Substitutions in a nanobody against an MPN domain protein

The target was an MPN domain-containing protein from Ereboglus luteus, and the sequence used may be just one domain of it. The site was a largely hydrophobic stretch of beta strands, bordered by the N-terminal segment and by loop and helix residues near the C-terminus.

Target sequence: MRPFCAGAEVEKFWVLCLNRKNRLLKLVELSSGTATQALAGTREIFREALREGAVGIICAHNHPSGDPMPSAQDIQTTRRIREGAKVVGIDLIDHVIVGEAANDPAGAGWYSFKMAGLL

Starting nanobody: QVQLVESGGGLVQVGGSLRLSCVVSGSNFSSYFVGWYRQAPGKRREMVADILSYGLIIYAGSVKGRFTISRDNAKKTSYLQMNNVKPEDTGVYYCRLIGRSDYWGQGTQVTVSS

The two are predicted to dock like this:
């Protein structure tokens, strides 16, 4: 189990690489420079996932503001990751944005693209 | 009919430990995310910990390193291990199932005393 914690000072992006039994093979933190560039970040995601032999991935990142709602960039990046995953035969299971409970009217402080129907 | 029953609450000394359990019936438990939330008097209910897809766990910053959430799908049970408790941990603790529907337990009181 890999815990994520609200309140991080800078935006970070993680990829959970999973095997066919949906067990965690590796938790990868993207380099900070590539996390803010959609194309470069997408390449890094698949490089690491393929290196680990992953058949599924979960993406996660935080918003330092505490607001877990996705930006337009987050939505576009998620779509690109999904399309790339289809091409390489990897399942994008979910993308989760972590904020703070205080900044989420529902009191949870996170947003799931899968639960929202955007995957 | 889905039912969530919390147990394990009570009085605990500052710095002590307590383990909360939530037994779930009437659902395909493994298909839901599970969580623990708490509410102090006069305050809004807030997330303590949620277990999402495939081992992704989110903790409130105030409990990181002290609390551990876990689940046992065979027993349809979620757990919250509370270590090194502080006065601010006092409140009613609710378990939650998160998925296509949203279910809450009745709550169990945790009171931290010096």
């Amino acid at each position: 189990m890999r815990p994520f914690c609200a309140g991080a000072e800078v935006e970070k992006f993680w990829v959970l690489c999973l095997n066919r039994k949906n067990r965690l093979l590796k938790l990868v933190e993207l380099s900070s420079g590539t996390a803010t560039q959609a194309l470069a970040g997408t390449r890094e995601i698949f490089r690491e996932a393929l290196r680990e032999g992953a058949v599924g991935i979960i993406c996660a990142h935080n918003h330092p503001s505490g607001d877990p709602m996705p930006s337009a960039q987050d939505i576009q990046t998620t779509r690109r990751i999904r399309e790339g995953a289809k091409v390489v035969g990897i399942d994008l299971i979910d993308h989760v944005i972590v904020g703070e409970a205080a900044n989420d009217p529902a009191g949870a402080g996170w947003y799931s693209f899968k639960m929202a129907g955007l995957l | 009919q889905v039912q969530l029953v919390e147990s394990g609450g009570g009085l605990v000394q500052v710095g002590g430990s307590l383990r909360l359990s939530c037994v779930v019936s009437g659902s395909n438990f493994s298909s839901y995310f599970v969580g623990w939330y708490r509410q102090a008097p006069g305050k809004r209910r807030e997330m303590v910990a949620d277990i999402l897809s495939y081992g992704l766990i989110i903790y409130a910053g105030s409990v990181k390193g002290r609390f551990t959430i876990s689940r046992d799908n065979a027993k349809k049970t979620s757990y919250l291990q509370m270590n090194n408790v502080k006065p601010e941990d006092t409140g009613v603790y609710y378990c939650r199932l998160i998925g296509r529907s949203d279910y809450w337990g009745q709550g169990t009181q945790v009171t931290v005393s010096s």

Numbering runs sequentially along each chain and follows no antibody scheme. All structures and binding outcomes here were computed, and none was measured. Each design was made from the best one so far, called the reference, and compared with it.

In the starting model, the binder's Phe33 in CDR1, Asp50, Leu52 and Ile58 in CDR2, and Ile98 in CDR3 gathered around target Trp110. Framework residues Tyr37 and Met47 lay against target Ala108.

The first design, Y54W in CDR2, was predicted to bind far worse. Binder Tyr54 had rested against target Leu18, Asn22, Ile58 and Ile93. The larger indole may not have fitted there, but the variant could not be placed reliably, so its contacts were unknown.

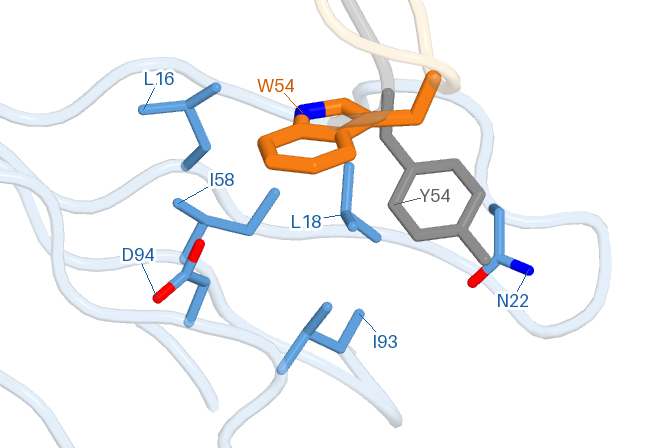
Y54W laid onto the earlier pose, with the old side chain gray, the new one orange and target residues, including Leu18, Asn22, Ile58 and Ile93, blue. The close-ups each come from a single predicted structure, whose polar contacts are dashed; the discussion ignores those that don't recur across predictions.

F33N in CDR1 was predicted to boost binding greatly, and it became the reference. Phe33 had packed against target Trp110 and Met115, which asparagine only grazed. Meanwhile binder Tyr54 left target Leu18 and Asn22 and gained a hydrogen bond to Asp94, and binder Leu52 lost contact with target Val96. Removing the bulky ring may have let CDR2 settle into a better position.

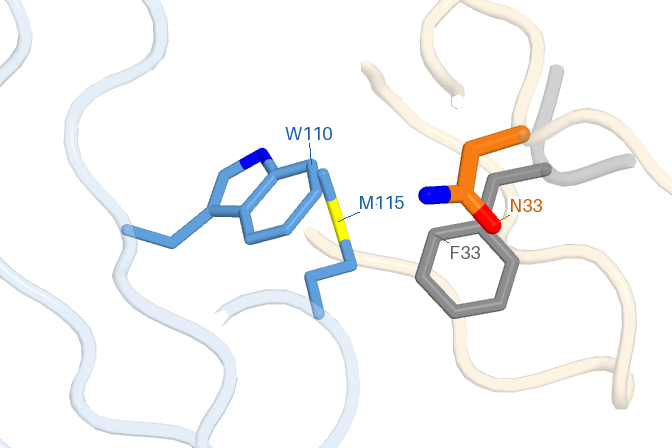
F33N beside target Trp110 and Met115.

Y59W in CDR2 was predicted to be neutral and was not kept. Both rings lay against target Pro3 and Cys5. The backbone hydrogen bond to target Phe4 survived, while that to Ala6 was lost. The binder paired with the target's N-terminal segment through its main chain here, which may be why a larger ring added nothing.

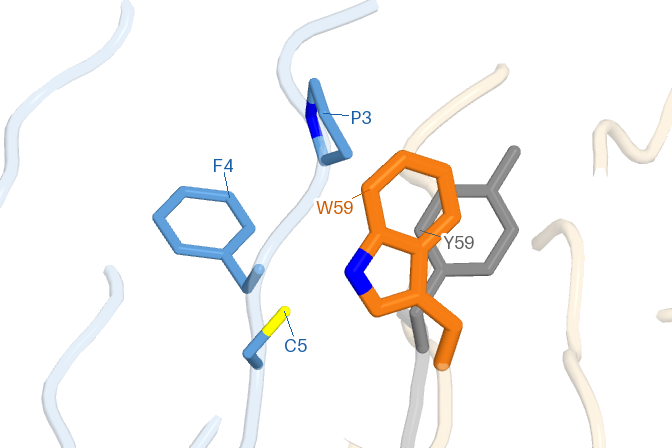
Y59W beside target Pro3, Phe4 and Cys5.

Combining I57Y with Y59P was expected to hurt. Binder Tyr57 spread over target Met1, Arg2 and Pro3 but lacked the backbone hydrogen bond that Ile57 had made to Phe4. Pro59 kept none of the tyrosine's contacts, and binder Tyr37 came away from target Ala108. Proline has no amide hydrogen to donate, so disrupted backbone pairing was a plausible cause, although neither substitution was tested alone.

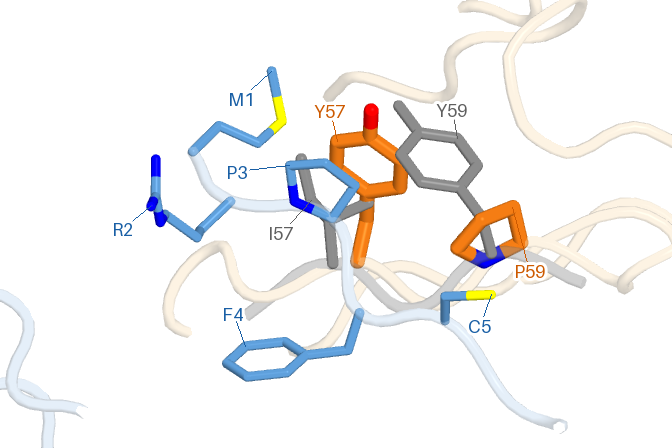
I57Y and Y59P along target Met1 to Cys5.

The design carrying S53D and Y59V was predicted to bind better, and both substitutions were carried forward. Binder Ser53 had made no consistent contact, whereas Asp53 formed a salt bridge with target Lys114. Val59 still touched target Pro3 and paired with the Phe4 backbone, but gave up Cys5 and Ala6. The new charge pair was an attractive explanation, yet valine also suits an extended backbone, and their shares could not be separated.

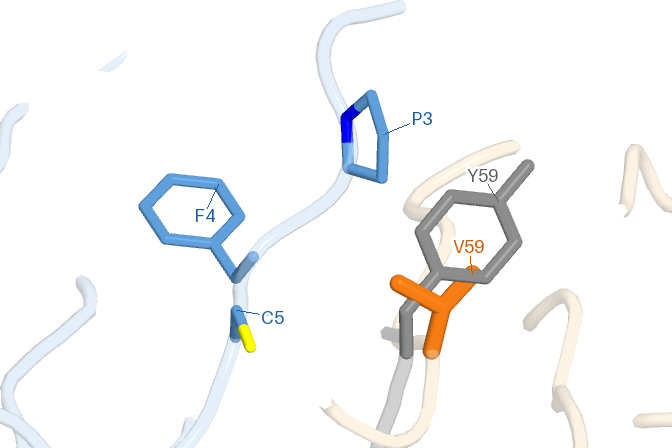
Y59V beside target Pro3, Phe4 and Cys5.

Y54Q was predicted to diminish binding sharply. Like tyrosine, glutamine touched target Ile58, Ile93 and Asp94 and hydrogen-bonded to Asp94. Elsewhere, binder Tyr37 lost target Ala108, while packing was gained on target Val96, Val98 and Trp110. These contacts did not explain so large a drop. Perhaps a flexible, polar amide covered the isoleucines less well than a rigid ring.

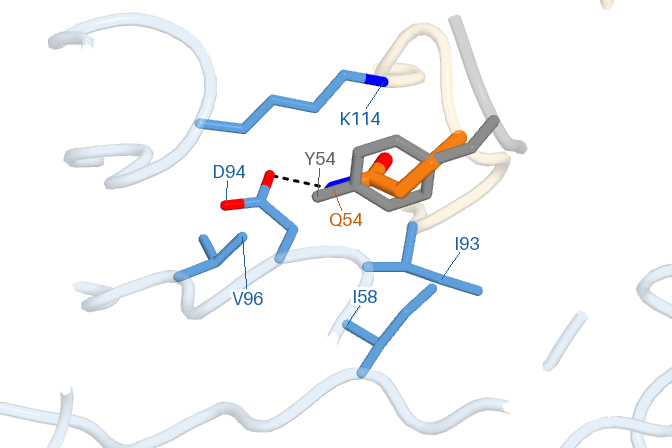
Y54Q near target Ile58, Ile93 and Asp94.

Together, D53G and G55A were predicted to be strongly deleterious, and no dependable model of the complex emerged. Glycine removed the carboxylate that had paired with target Lys114. Binder Gly55 had only brushed target Met1, but glycine in a turn often adopts backbone angles that alanine tolerates poorly. Either substitution could have been responsible.

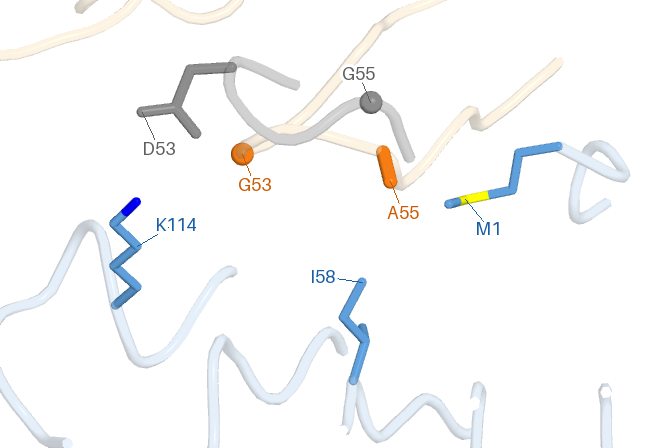
D53G and G55A laid onto the earlier pose, with target Met1, Ile58 and Lys114.

With I58W, the nanobody was predicted to bind much worse. Binder Ile58 had packed against target Trp110, and the variant's placement was too uncertain to assign contacts. The likely trouble was a lack of room for another indole at the center of the interface.

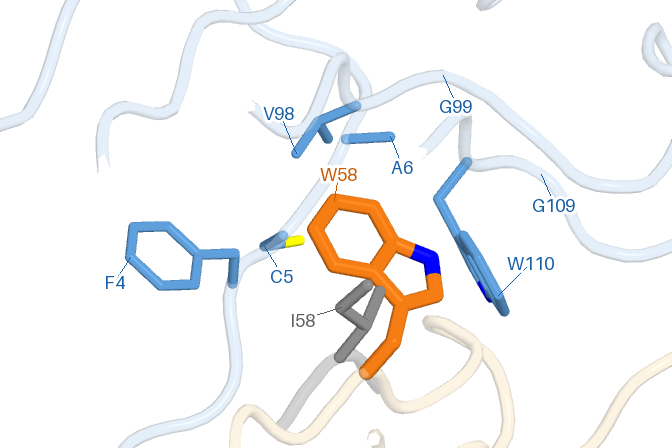
I58W among target residues including Phe4, Val98 and Trp110.

Y54I paired with G55D was expected to hurt badly, and it gave no trustworthy binding arrangement. Isoleucine could not supply the hydrogen bond from binder Tyr54 to target Asp94, while aspartate put a charge and a more restricted backbone in place of Gly55. The pair did not reveal which mattered more.

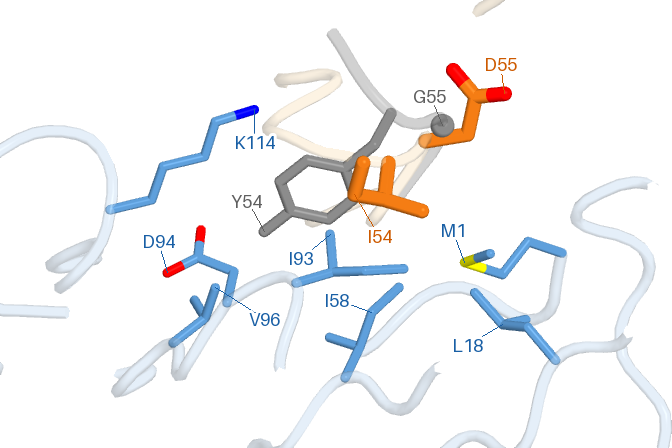
Y54I and G55D laid onto the earlier pose, near target Met1, Ile58, Ile93 and Asp94.

N33S with the CDR3 substitution R96W was predicted to diminish binding greatly. Binder Asn33 had been in light contact with target Trp110 and Met115, and binder Arg96 with target Ala106 and Ala108. Neither replacement held a lasting contact, though binder Ile98 gained packing on Trp110. Losing such marginal contacts hardly accounted for the size of the effect.

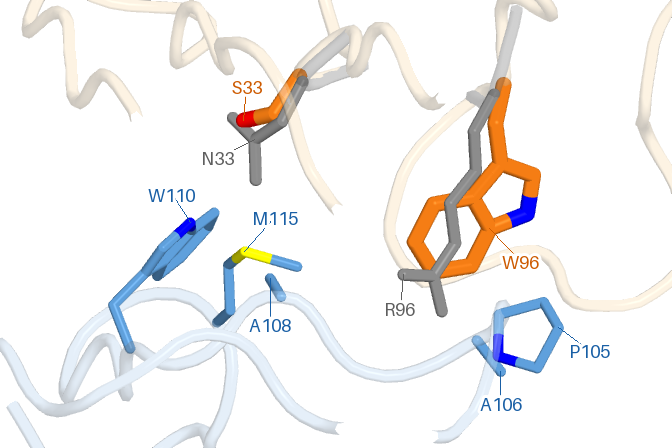
N33S and R96W near target Ala106, Ala108, Trp110 and Met115.

The Y54F design was predicted to bind far worse and could not be positioned with confidence. This was an informative comparison, because phenylalanine keeps the ring and drops only the hydroxyl. In the reference, binder Tyr54 hydrogen-bonded to target Asp94 while covering target Ile58 and Ile93. The result suggested that the ring needed that polar anchor, just as Y54Q suggested that a hydrogen bond alone was insufficient.

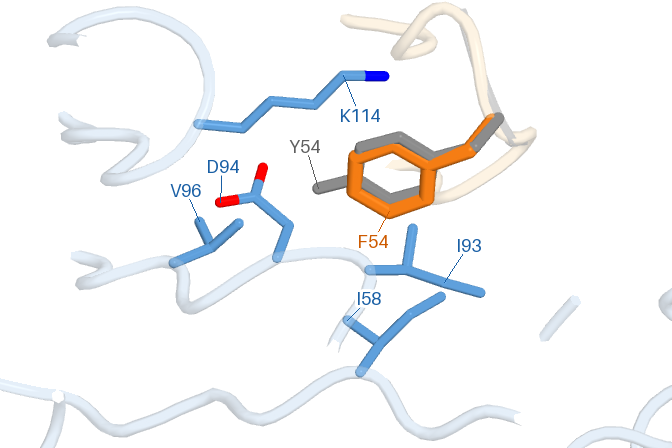
Y54F laid onto the earlier pose, near target Ile58, Ile93 and Asp94.

I58V was predicted to be deleterious. The binder's valine still packed against target Trp110, so the contact partner did not change, but with one carbon fewer it probably filled the space less completely. Taken with I58W, this pointed to a close size requirement.

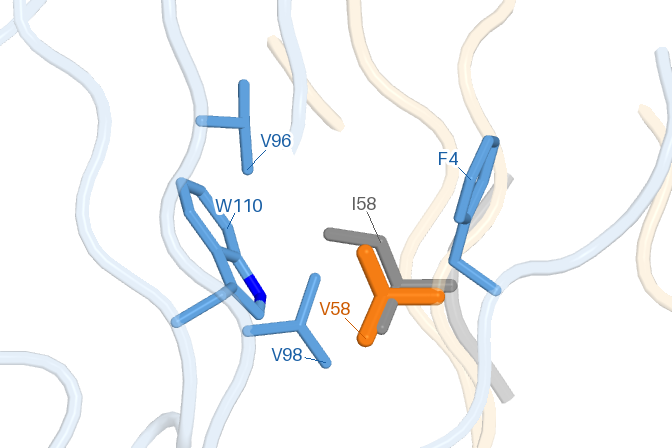
I58V with target Phe4, Val96, Val98 and Trp110.

Introducing L52Y and D53Y together was expected to hurt severely. Binder Leu52 had sat against target Trp110, and Asp53 had paired with target Lys114. The variant yielded no reliable complex. Tyrosine could not preserve the salt bridge, and adjacent large rings may also have crowded the loop.

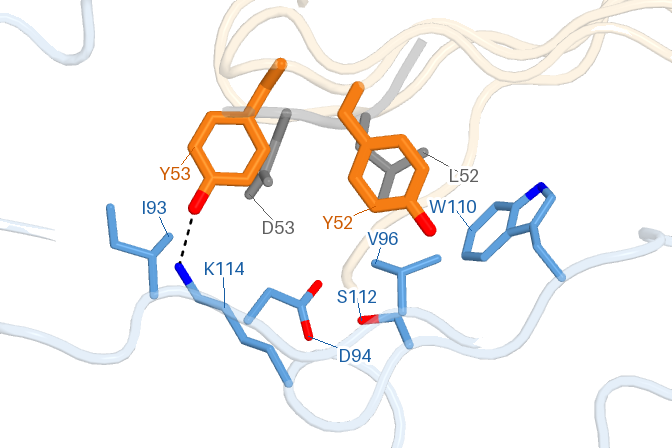
L52Y and D53Y near target Asp94, Val96, Trp110 and Lys114.

V59M with I98L was predicted to leave binding about the same, so the reference stood. Binder Met59 kept the contacts with target Pro3 and Phe4 and added a backbone hydrogen bond to Ala6. Binder Leu98 reached target Trp110 as well as Met115. Both positions appeared to accept other hydrophobic side chains, but the added contacts brought no evident gain.

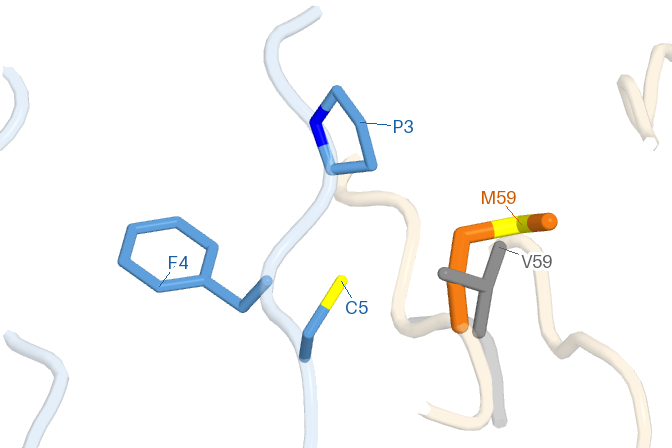
V59M beside target Pro3, Phe4 and Cys5.

On its own, R96V was predicted to be highly deleterious, leaving the binder's position unresolved. Binder Arg96 had only skimmed target Ala106 and Ala108, so its contacts gave little warning. Its long, charged side chain may have complemented that loop's backbone or supported the shape of CDR3. This also made R96W a plausible contributor to the earlier loss alongside N33S.

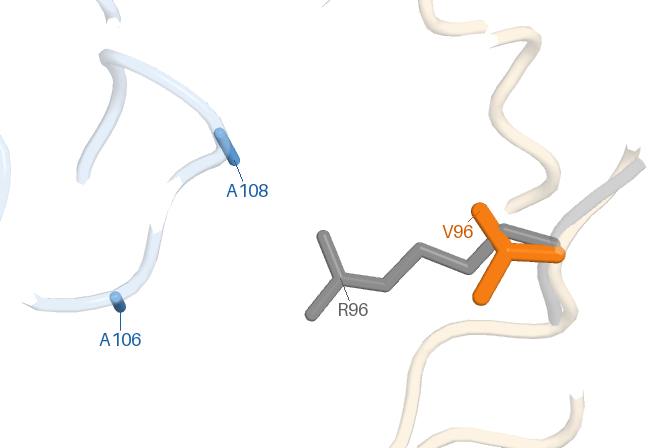
R96V laid onto the earlier pose, with target Ala106 and Ala108.

The design with L52V and Y54M was predicted to bind worse. Binder Val52 stayed on target Trp110, but Met54 touched target Asn22 instead of Ile58, Ile93 and Asp94. Binder Asp53 also lost its salt bridge to target Lys114 and came close to target Asp94. The loop thus seemed to have traded an attraction for a repulsion between like charges.

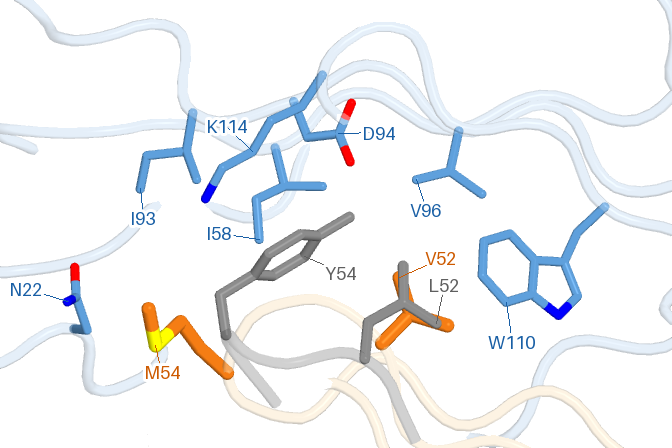
L52V and Y54M near target Asn22, Asp94, Trp110 and Lys114.

D50S in CDR2 was predicted to be beneficial and joined the reference. Serine kept both the packing and the hydrogen bond that aspartate had made with target Trp110. Binder Asn33 now packed against that tryptophan too, and binder Tyr37 gained contact with target Ala101 and a hydrogen bond to the Ala108 backbone. A small neutral hydroxyl is generally cheaper to bury than a carboxylate, and it may have allowed a closer approach.

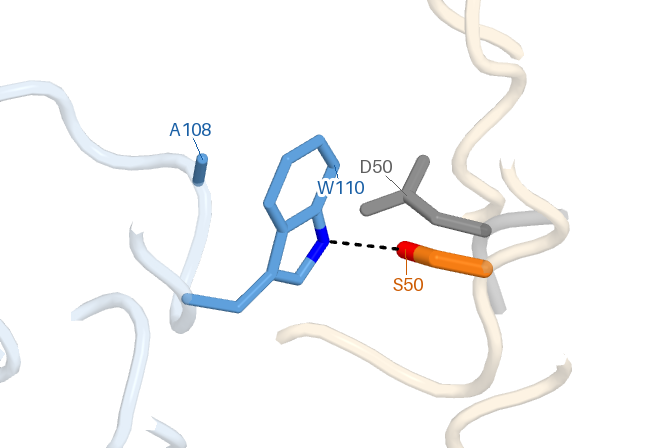
D50S beside target Ala108 and Trp110.

On that background, L52V with Y54L was predicted to diminish binding. Binder Val52 retained target Trp110, while Leu54 touched target Asn22 and Ile93 and lost the tyrosine's contacts with target Ile58, Asp94 and Lys114. Binder Asp53 approached the like-charged Asp94, and binder Val59 lost target Cys5. The resemblance to the Y54M design suggested that tyrosine held the loop in place, although both designs also carried L52V.

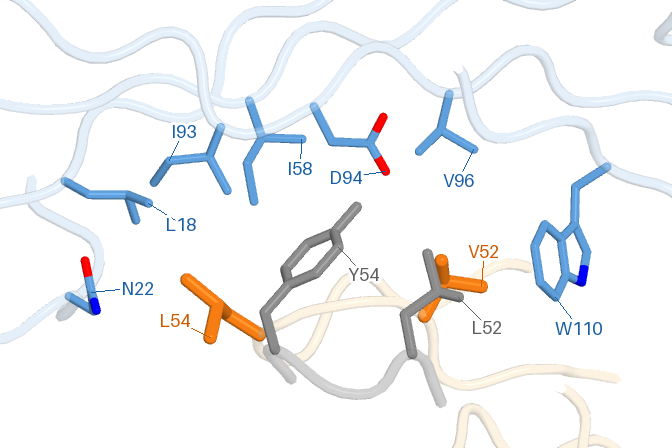
L52V and Y54L near target Asn22, Ile93, Asp94 and Trp110.

N33A was expected to make little difference and was not adopted. Alanine touched target Met115 as well as Trp110, while binder Ile98 lost Met115 and binder Val59 lost target Cys5. Since the amide was dispensable, the earlier gain from F33N probably came from removing the phenyl ring.

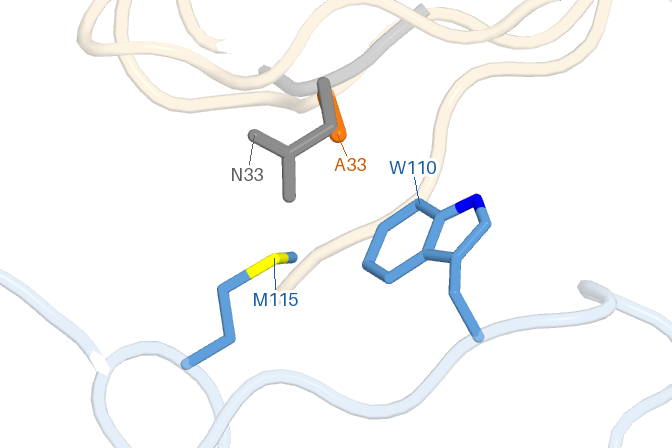
N33A beside target Trp110 and Met115.

The best design overall carried F33N, D50S, S53D and Y59V. It was predicted to bind far better than the starting nanobody, and its interface was modelled with confidence.

Final nanobody: QVQLVESGGGLVQVGGSLRLSCVVSGSNFSSYNVGWYRQAPGKRREMVASILDYGLIIVAGSVKGRFTISRDNAKKTSYLQMNNVKPEDTGVYYCRLIGRSDYWGQGTQVTVSS

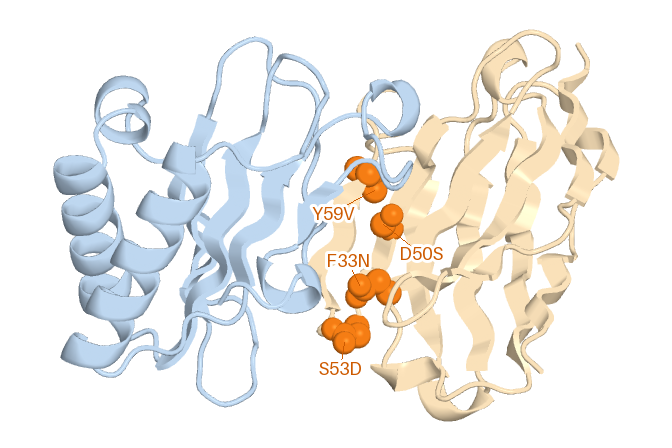
The whole final complex, with the target pale blue, the binder pale orange and side chains that differ from the start as orange spheres.

Against this target, the predictions favored an interface carried mainly by CDR2. Binder position 54 called for tyrosine, with its ring over target Ile58 and Ile93 and its hydroxyl available to Asp94. Every design that replaced it fared worse, even with phenylalanine. Aspartate at binder position 53 suited target Lys114, though it was never changed in isolation.

Around target Trp110, the predictions favored modest side chains on the binder: asparagine or alanine at 33, a small neutral hydrogen-bonding residue at 50, and isoleucine at 58, with Leu52 and an aliphatic residue at 98 completing the packing. Binder positions 57 and 59 paired with the target's N-terminal backbone, and 59 tolerated varied side chains. Binder Arg96 was also worth keeping. In the final model it hydrogen-bonded to the backbone of target Ala106 and Gly107, next to where binder Tyr37 held Ala108.

The changes to avoid, by these predictions, were large rings at binder positions 33 and 58, trimming the binder's Ile58, and losing its Tyr54 or Arg96. Paired substitutions gave less direct warnings against proline at 59, replacing Gly55, putting tyrosines at 52 and 53, and letting binder Asp53 drift toward target Asp94.